The target is BFP76_01445, a UPF0102 protein from Amylibacter, and the sequence used here may be a single domain of it.

Target sequence: MNASQNYHAGQIAEEIVAQKYVAAGFDVISKRYRRREGEIDLVLGHKDKLYFVEVKKSSSFDKAAERINLHQISRIKNAAMRFLVDTGRKLETEMRFDAALVNGVGQVKVIANAF

Starting binder, a 71-residue miniprotein: NPEKIRKLLNILLDIYIFYNNLKKSEAEAAAGEDGDPDVPGSTPEANKRFREALRKQLPILTRRFFRVLAQ

Co-folded model of the target and the binder:
């Protein structure tokens, strides 16, 4: 699978996950937020709380979960902090960090408070 | 209490992550490397505001740690 195919597969997985959250009443605030400090696949809002979601796609949920590591957690946490600052939100804003696992058939498993 | 311990460890991880990022950002500013035109939102002014926010957040997390510890 070439780099273009990987990019599009990741984009599809992120959209599937975003739609799952929207169906549950969440608002999509940002997609693929990138700063010097790191990146976040999805930023969602619900009842004044922010949800930062890392989307991991693989052939199975177990393989997708193995792709979560401390380096990525660090980049997500730093990017979330930058998001608060850059959007003028208070530093005390409630934040939740989720992992959304997508398997080979497009099913989604959300691990709330994953990190 | 395992849930209390997990909460405390998560706060410590956040402190570690934000402290390291602050130190890295300060070093970049001191080296004249504060800002990257190829990175959205990376200007010296925005990066300075971010460093100021990190400096404010670290004491907040430290107070939260001890508040949870005391519960």
């Amino acid at each position: 699978m070439n780099a273009s195919q990987n990019y599009h597969a990741g984009q599809i997985a992120e959209e599937i996950v975003a739609q799952k959250y929207v169906a549950a009443g969440f608002d999509v605030i940002s997609k693929r937020y990138r700063r010097r400090e790191g990146e976040i696949d999805l930023v969602l809002g619900h009842k004044d709380k922010l949800y930062f979601v890392e989307v991991k796609k693989s052939s199975s949920f177990d393989k997708a979960a193995e792709r979560i590591n401390l380096h990525q957690i660090s980049r997500i946490k730093n990017a979330a902090m930058r998001f608060l600052v850059d959007t003028g939100r208070k530093l005390e804003t409630e934040m939740r960090f989720d992992a959304a696992l997508v398997n080979g058939v497009g099913q989604v498993k959300v691990i709330a408070n994953a990190f | 209490n395992p849930e209390k311990i997990r909460k405390l460890l998560n706060i410590l991880l956040d402190i570690y992550i934000f402290y390291n990022n602050l130190k890295k950002s300060e070093a970049e500013a001191a080296a004249g490397e504060d800002g990257d035109p190829d990175v959205p939102g990376s200007t010296p002014e925005a990066n300075k505001r971010f460093r100021e926010a990190l400096r404010k957040q670290l004491p907040i997390l430290t107070r939260r740690f001890f508040r949870v510890l005391a519960q």

The site centres on a helical stretch of the target that includes Ser74, Lys77, Asn78, Met81, Arg82 and Val85, flanked by Arg35, Arg36 and Glu37 and by loop residues Leu91 and Glu92. The binder meets it with two helices and their connecting loop. All structures and binding effects here are computed, and none is measured. Each variant is built on and compared with the reference, the best design so far.

With Phe18→Val in the binder's first helix, predicted binding is much weaker. The phenyl ring lies against target Lys77, Asn78 and Met81, whereas the valine variant cannot be placed on the target with confidence. That leaves no contacts to compare, though a short, branched side chain plausibly substitutes poorly for the ring.

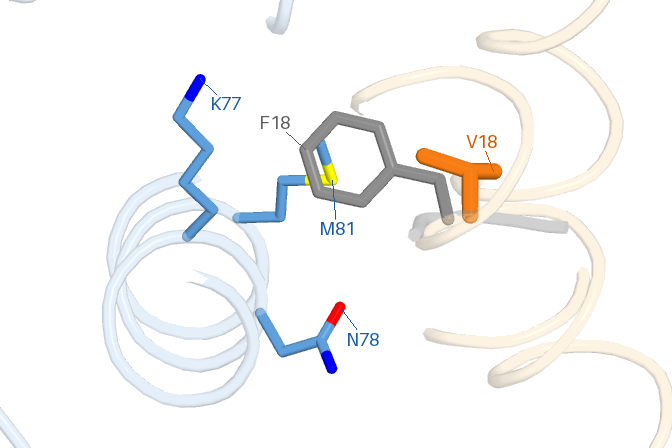
Phe18→Val beside target Lys77, Asn78 and Met81, with the old side chain gray, the new one orange and target residues blue. Each close-up shows one of several predicted models, with close polar atoms joined by dashes; the text follows the consensus of the predictions, so the two can differ.

Gln57→Met, in the second helix, improves the modelled interface. Glutamine rests on target Met81, and methionine keeps that contact while also reaching Leu91. A flexible, nonpolar chain probably suits these two hydrophobic neighbours better than an amide does. This variant becomes the reference.

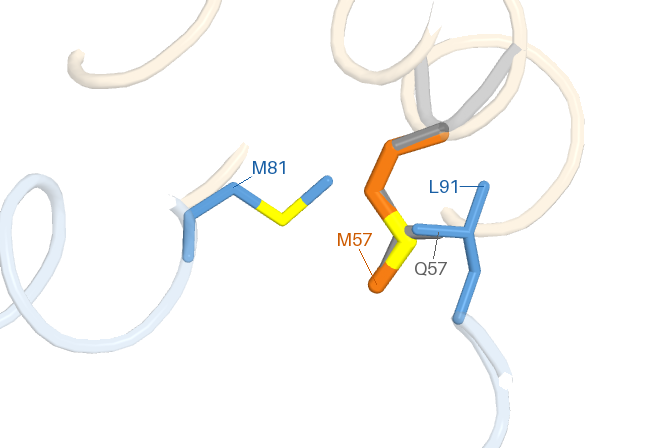
Gln57→Met with target Met81 and Leu91.

The loop change Glu33→Lys leaves predicted binding about the same. In the reference, glutamate only grazes target Arg36, and lysine finds no lasting partner, so the charge reversal seems to have little to disturb. Binder Ala53 gains contact with target Val85, but the reference stands.

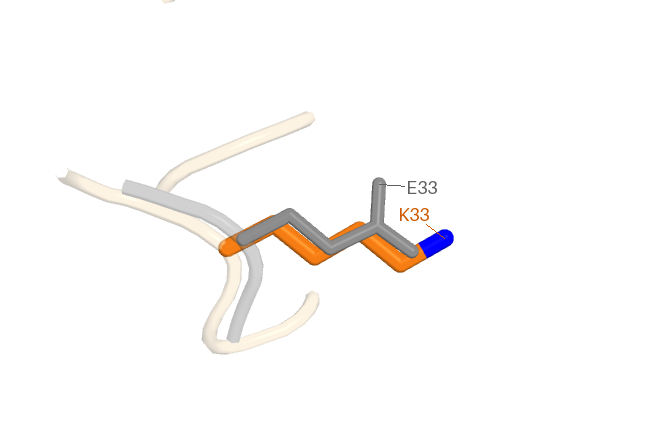
Glu33→Lys, with no target residue near enough to draw.

Shortening the same side chain, Glu33→Asp, makes no appreciable difference to the modelled interface. Aspartate forms a backbone hydrogen bond with target Arg36, while binder Lys56 loses touch with target Leu91. Glutamate stays.

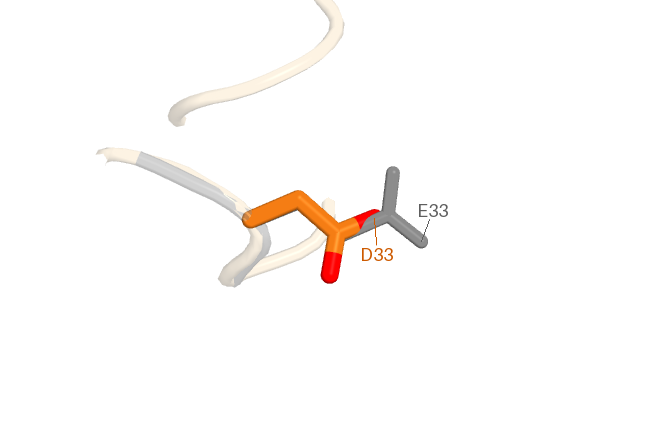
Glu33→Asp, without any target residue in drawing range.

When Ser42→Gly in the loop is paired with Ala46→Val in the second helix, the modelled interface deteriorates sharply. Serine's faint contact with target Arg36 disappears, and valine brushes target Arg82 and Asp86 where alanine brushes only Arg82. Such marginal contacts do not explain the loss. Glycine may loosen the loop, and valine is less comfortable in a helix than alanine, but neither change is tested alone. Both are dropped.

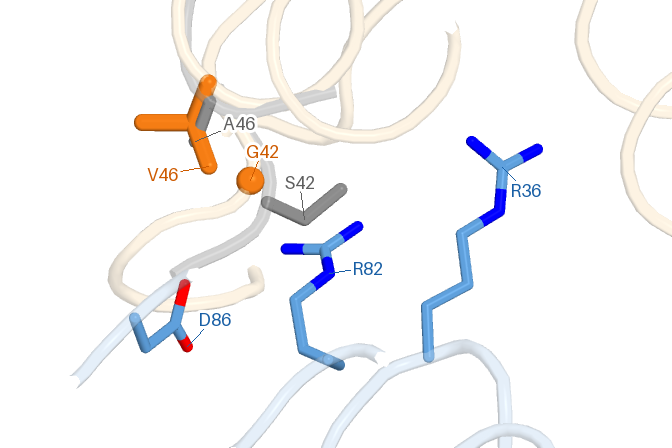
Ser42→Gly and Ala46→Val near target Arg36, Arg82 and Asp86.

Arg6→Leu with Glu28→Arg, both in the first helix, leaves predicted binding essentially level. Position 6 has no persistent target contact in either form. At 28, a salt bridge to target Arg36 gives way to two arginines lying together, their like charges close. The bridge therefore looks dispensable, perhaps because packing offsets the repulsion. The reference is unchanged.

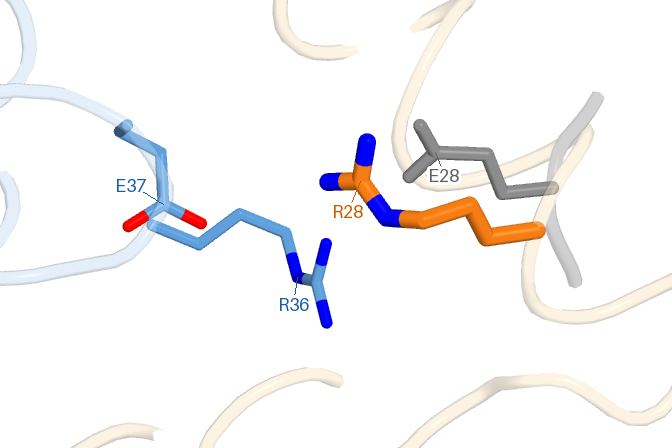
Glu28→Arg with target Arg36 and Glu37.

Predicted binding is stronger with Asn21→Gly in the first helix. Asparagine lies against target Asn78 and hydrogen-bonds to it, while glycine hardly reaches it. Elsewhere, binder Glu33 gains a backbone hydrogen bond with target Arg36. Removing the side chain may let the binder settle more comfortably, which would be worth more than the lost bond. Gly21 joins Met57 in the reference.

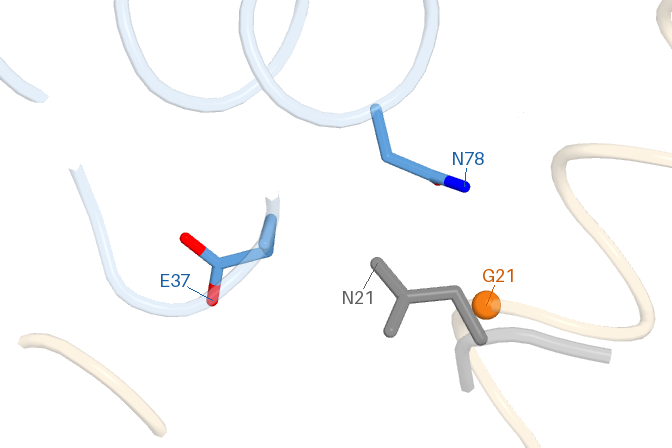
Asn21→Gly with target Glu37 and Asn78.

Phe18→Gly leaves the modelled interface roughly as good as before. The ring's packing shrinks to light contact with target Asn78 and Met81, but new contacts appear along the first helix. Binder Leu13 meets target Lys77, and binder Asn10 lies against target Phe115 and hydrogen-bonds to the backbone of Asn113. These may compensate for the ring, in a way not seen with valine. Phe18 is retained.

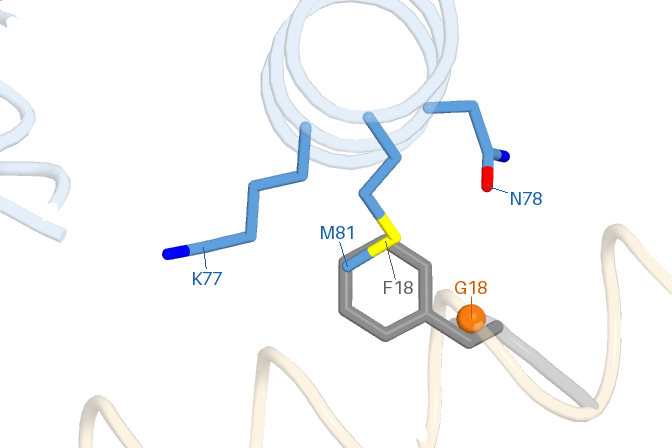
Phe18→Gly with target Lys77, Asn78 and Met81.

Combining Gly21→Asp with Asn47→Ser, in the second helix, makes predicted binding weaker. Aspartate presses against target Asn78 and hydrogen-bonds to it and to Ser74, while binder Phe18 loses its contact with Asn78. Position 47 trades a hydrogen bond to target Arg82 for one to Glu37, and the binder's loop rearranges its contacts around target Arg35 and Arg36. Refilling position 21 could be the cost, consistent with the gain on removing asparagine, but the two changes cannot be separated. Neither is kept.

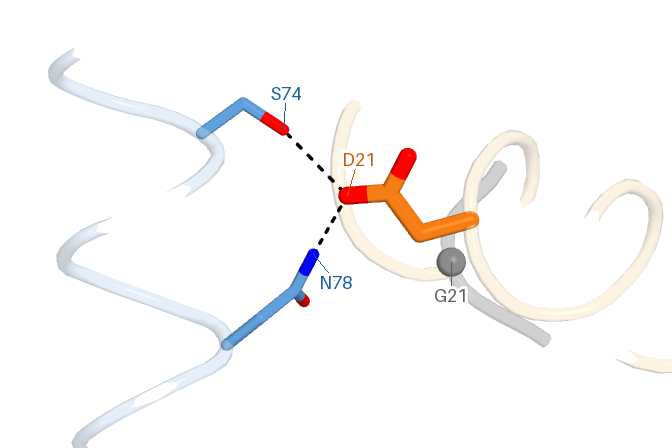
Gly21→Asp with target Ser74 and Asn78.

The modelled interface improves with Glu28→Leu and Asn47→Phe together. Leucine keeps the packing against target Arg36 but gives up the salt bridge, and binder Asp34 now forms one with that arginine. Phenylalanine exchanges the hydrogen bond to target Arg82 for packing on Arg36 and Glu37. Binder Arg49 also reaches target Val85 and binder Phe50 reaches Asn78, while binder Val39 leaves Arg36. Charged side chains have nonpolar stems, and covering those may be the benefit, though the credit belongs to the pair. Both changes enter the reference.

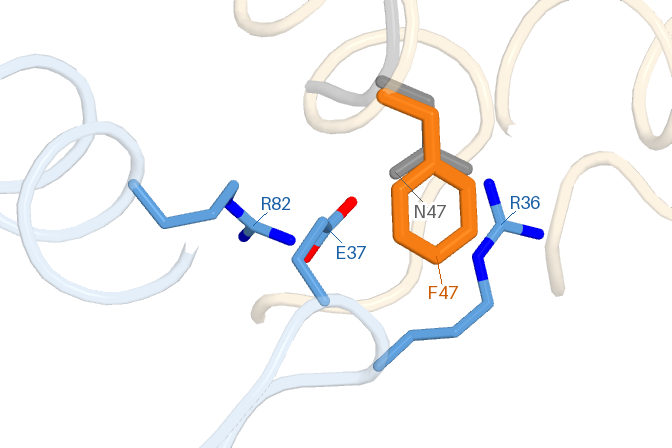
Asn47→Phe with target Arg36, Glu37 and Arg82.

Under Phe18→His, the modelled interface deteriorates severely. Of the target's Lys77, Asn78 and Met81, the smaller, more polar ring holds only Met81. Binder Glu33, Asp34 and Phe47 all lose their contacts with target Arg36, while binder Ala53 and Ile60 gain contact with Leu91. This suggests that the whole binder shifts, and the change is discarded.

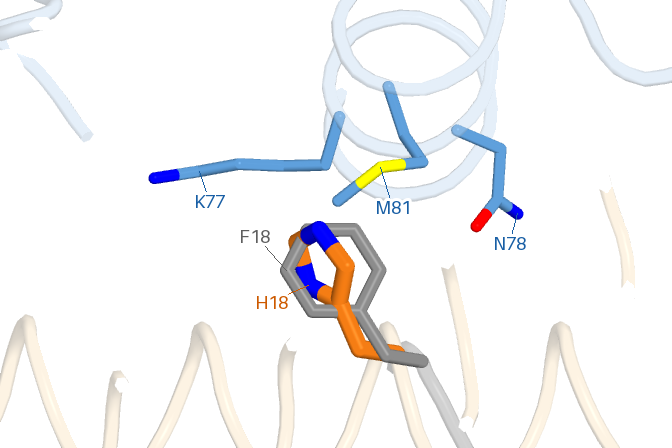
Phe18→His with target Lys77, Asn78 and Met81.

Leu28→Val has no clear effect on predicted binding. Both side chains sit against target Arg36, so the smaller one apparently supplies enough surface. Leucine remains in the reference.

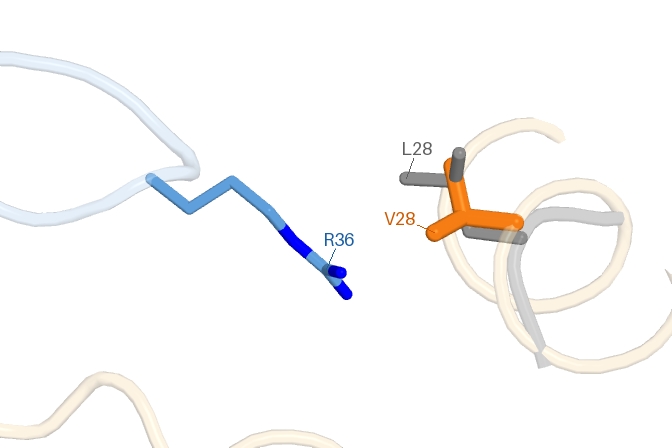
Leu28→Val with target Arg36.

For Leu54→Phe in the second helix, predicted binding is far weaker. Leucine touches target Met81, and phenylalanine extends to Asn78 as well. However, binder Phe18 and Phe50 both lose Asn78, and binder Arg49 loses target Val85. The added ring seems to crowd a space that its neighbours already fill, so Leu54 stays.

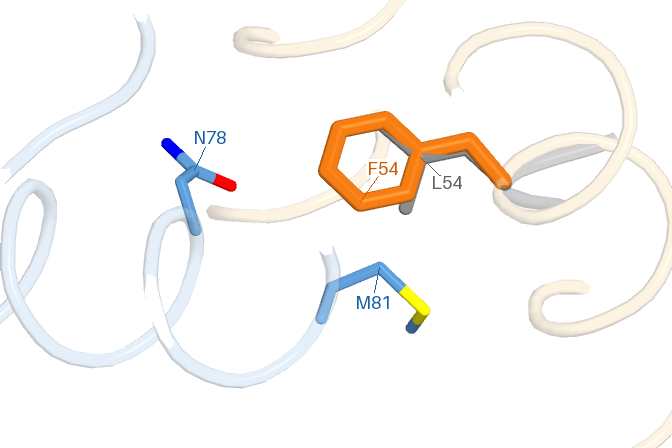
Leu54→Phe with target Asn78 and Met81.

Phe18→Ile makes the modelled interface deteriorate substantially. Like histidine, isoleucine keeps target Met81 but loses Lys77 and Asn78. Binder Arg49 also parts from target Val85, while binder Ile60 picks up Glu92. Hydrophobicity alone appears insufficient here: valine, histidine and isoleucine may all fail to match the phenyl ring's fit without allowing the alternative contacts seen with glycine. The reference keeps phenylalanine.

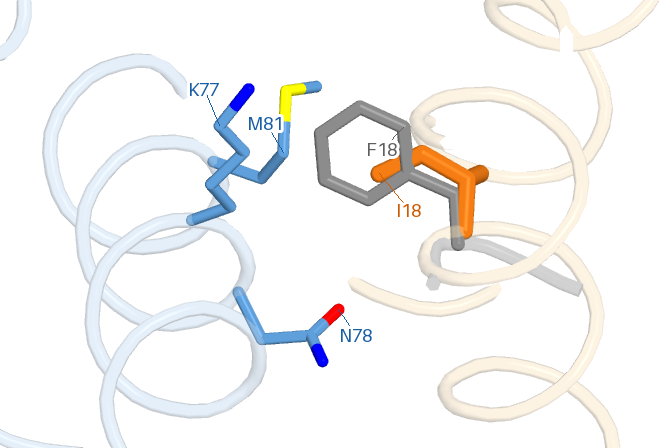
Phe18→Ile with target Lys77, Asn78 and Met81.

With Glu33→Gln, predicted binding holds steady. The backbone hydrogen bond with target Arg36 survives the loss of charge, in keeping with this position's tolerance of lysine and aspartate. The change is not carried forward.

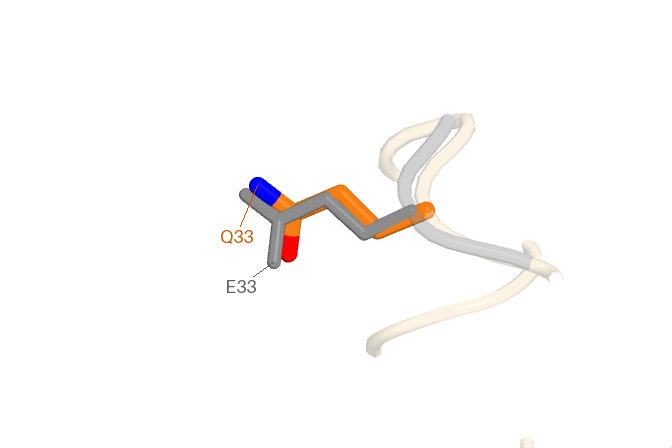
Glu33→Gln, with no target residue close enough to show.

Asp14→Ser in the first helix and Phe50→Tyr in the second together leave the modelled interface at about the same level. Serine replaces the salt bridge to target Lys77 with a hydrogen bond. Tyrosine keeps the ring's packing on target Glu37, Met81 and Arg82 and hydrogen-bonds to Asn78. Binder Arg6 and Asn10 bond to the backbone of target Asn113, and Asn10 also meets Phe115, while binder Arg49 loses target Val85. Gains and losses may cancel, and the reference stands.

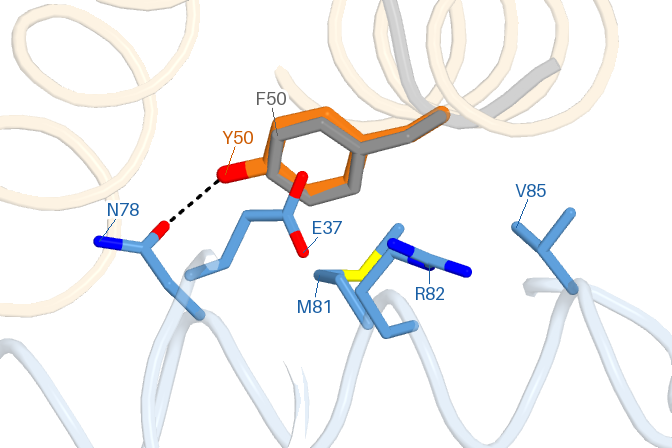
Phe50→Tyr with target Glu37, Asn78, Met81, Arg82 and Val85.

The best design overall carries Asn21→Gly, Glu28→Leu, Asn47→Phe and Gln57→Met. Its interface is modelled with confidence, and its predicted binding is much stronger than that of the starting binder.

Final sequence: NPEKIRKLLNILLDIYIFYNGLKKSEALAAAGEDGDPDVPGSTPEAFKRFREALRKMLPILTRRFFRVLAQ

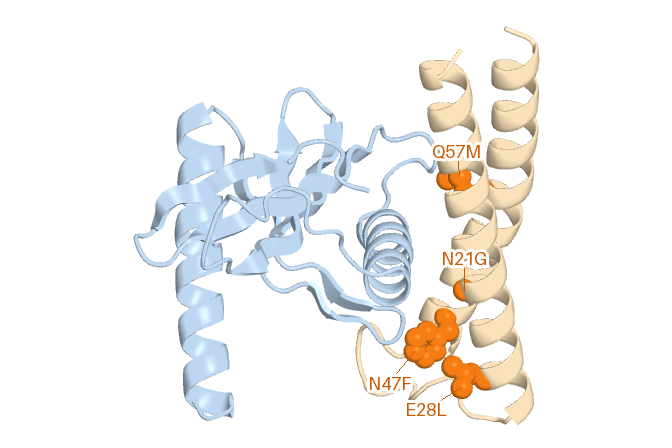
The whole final complex, with the target pale blue, the binder pale orange and side chains that differ from the start as orange spheres.

On this target, the predictions favor a closely fitted nonpolar core around Met81, formed by binder Phe18, Phe50, Leu54 and Met57. Position 18 is best kept as phenylalanine, although glycine is tolerated with different contacts. Position 50 holds an aromatic ring, with tyrosine acceptable alongside Ser14. Position 54 suits leucine, and 57 suits a methionine that reaches target Leu91. Beside this core, binder Ile17 and Asp14 engage target Lys77, and glycine is favored at 21, opposite target Asn78.

Around target Arg36, the predictions favor the pairing of a nonpolar residue at 28, leucine or valine, with phenylalanine at 47, while binder Asp34 supplies a salt bridge. The charge at position 33 matters little. They argue against valine, isoleucine or histidine at 18, phenylalanine at 54, and the pairs Gly42 with Val46 and Asp21 with Ser47. Extra hydrogen bonds or added bulk do not reliably strengthen predicted binding, particularly where they displace existing packing on target Asn78.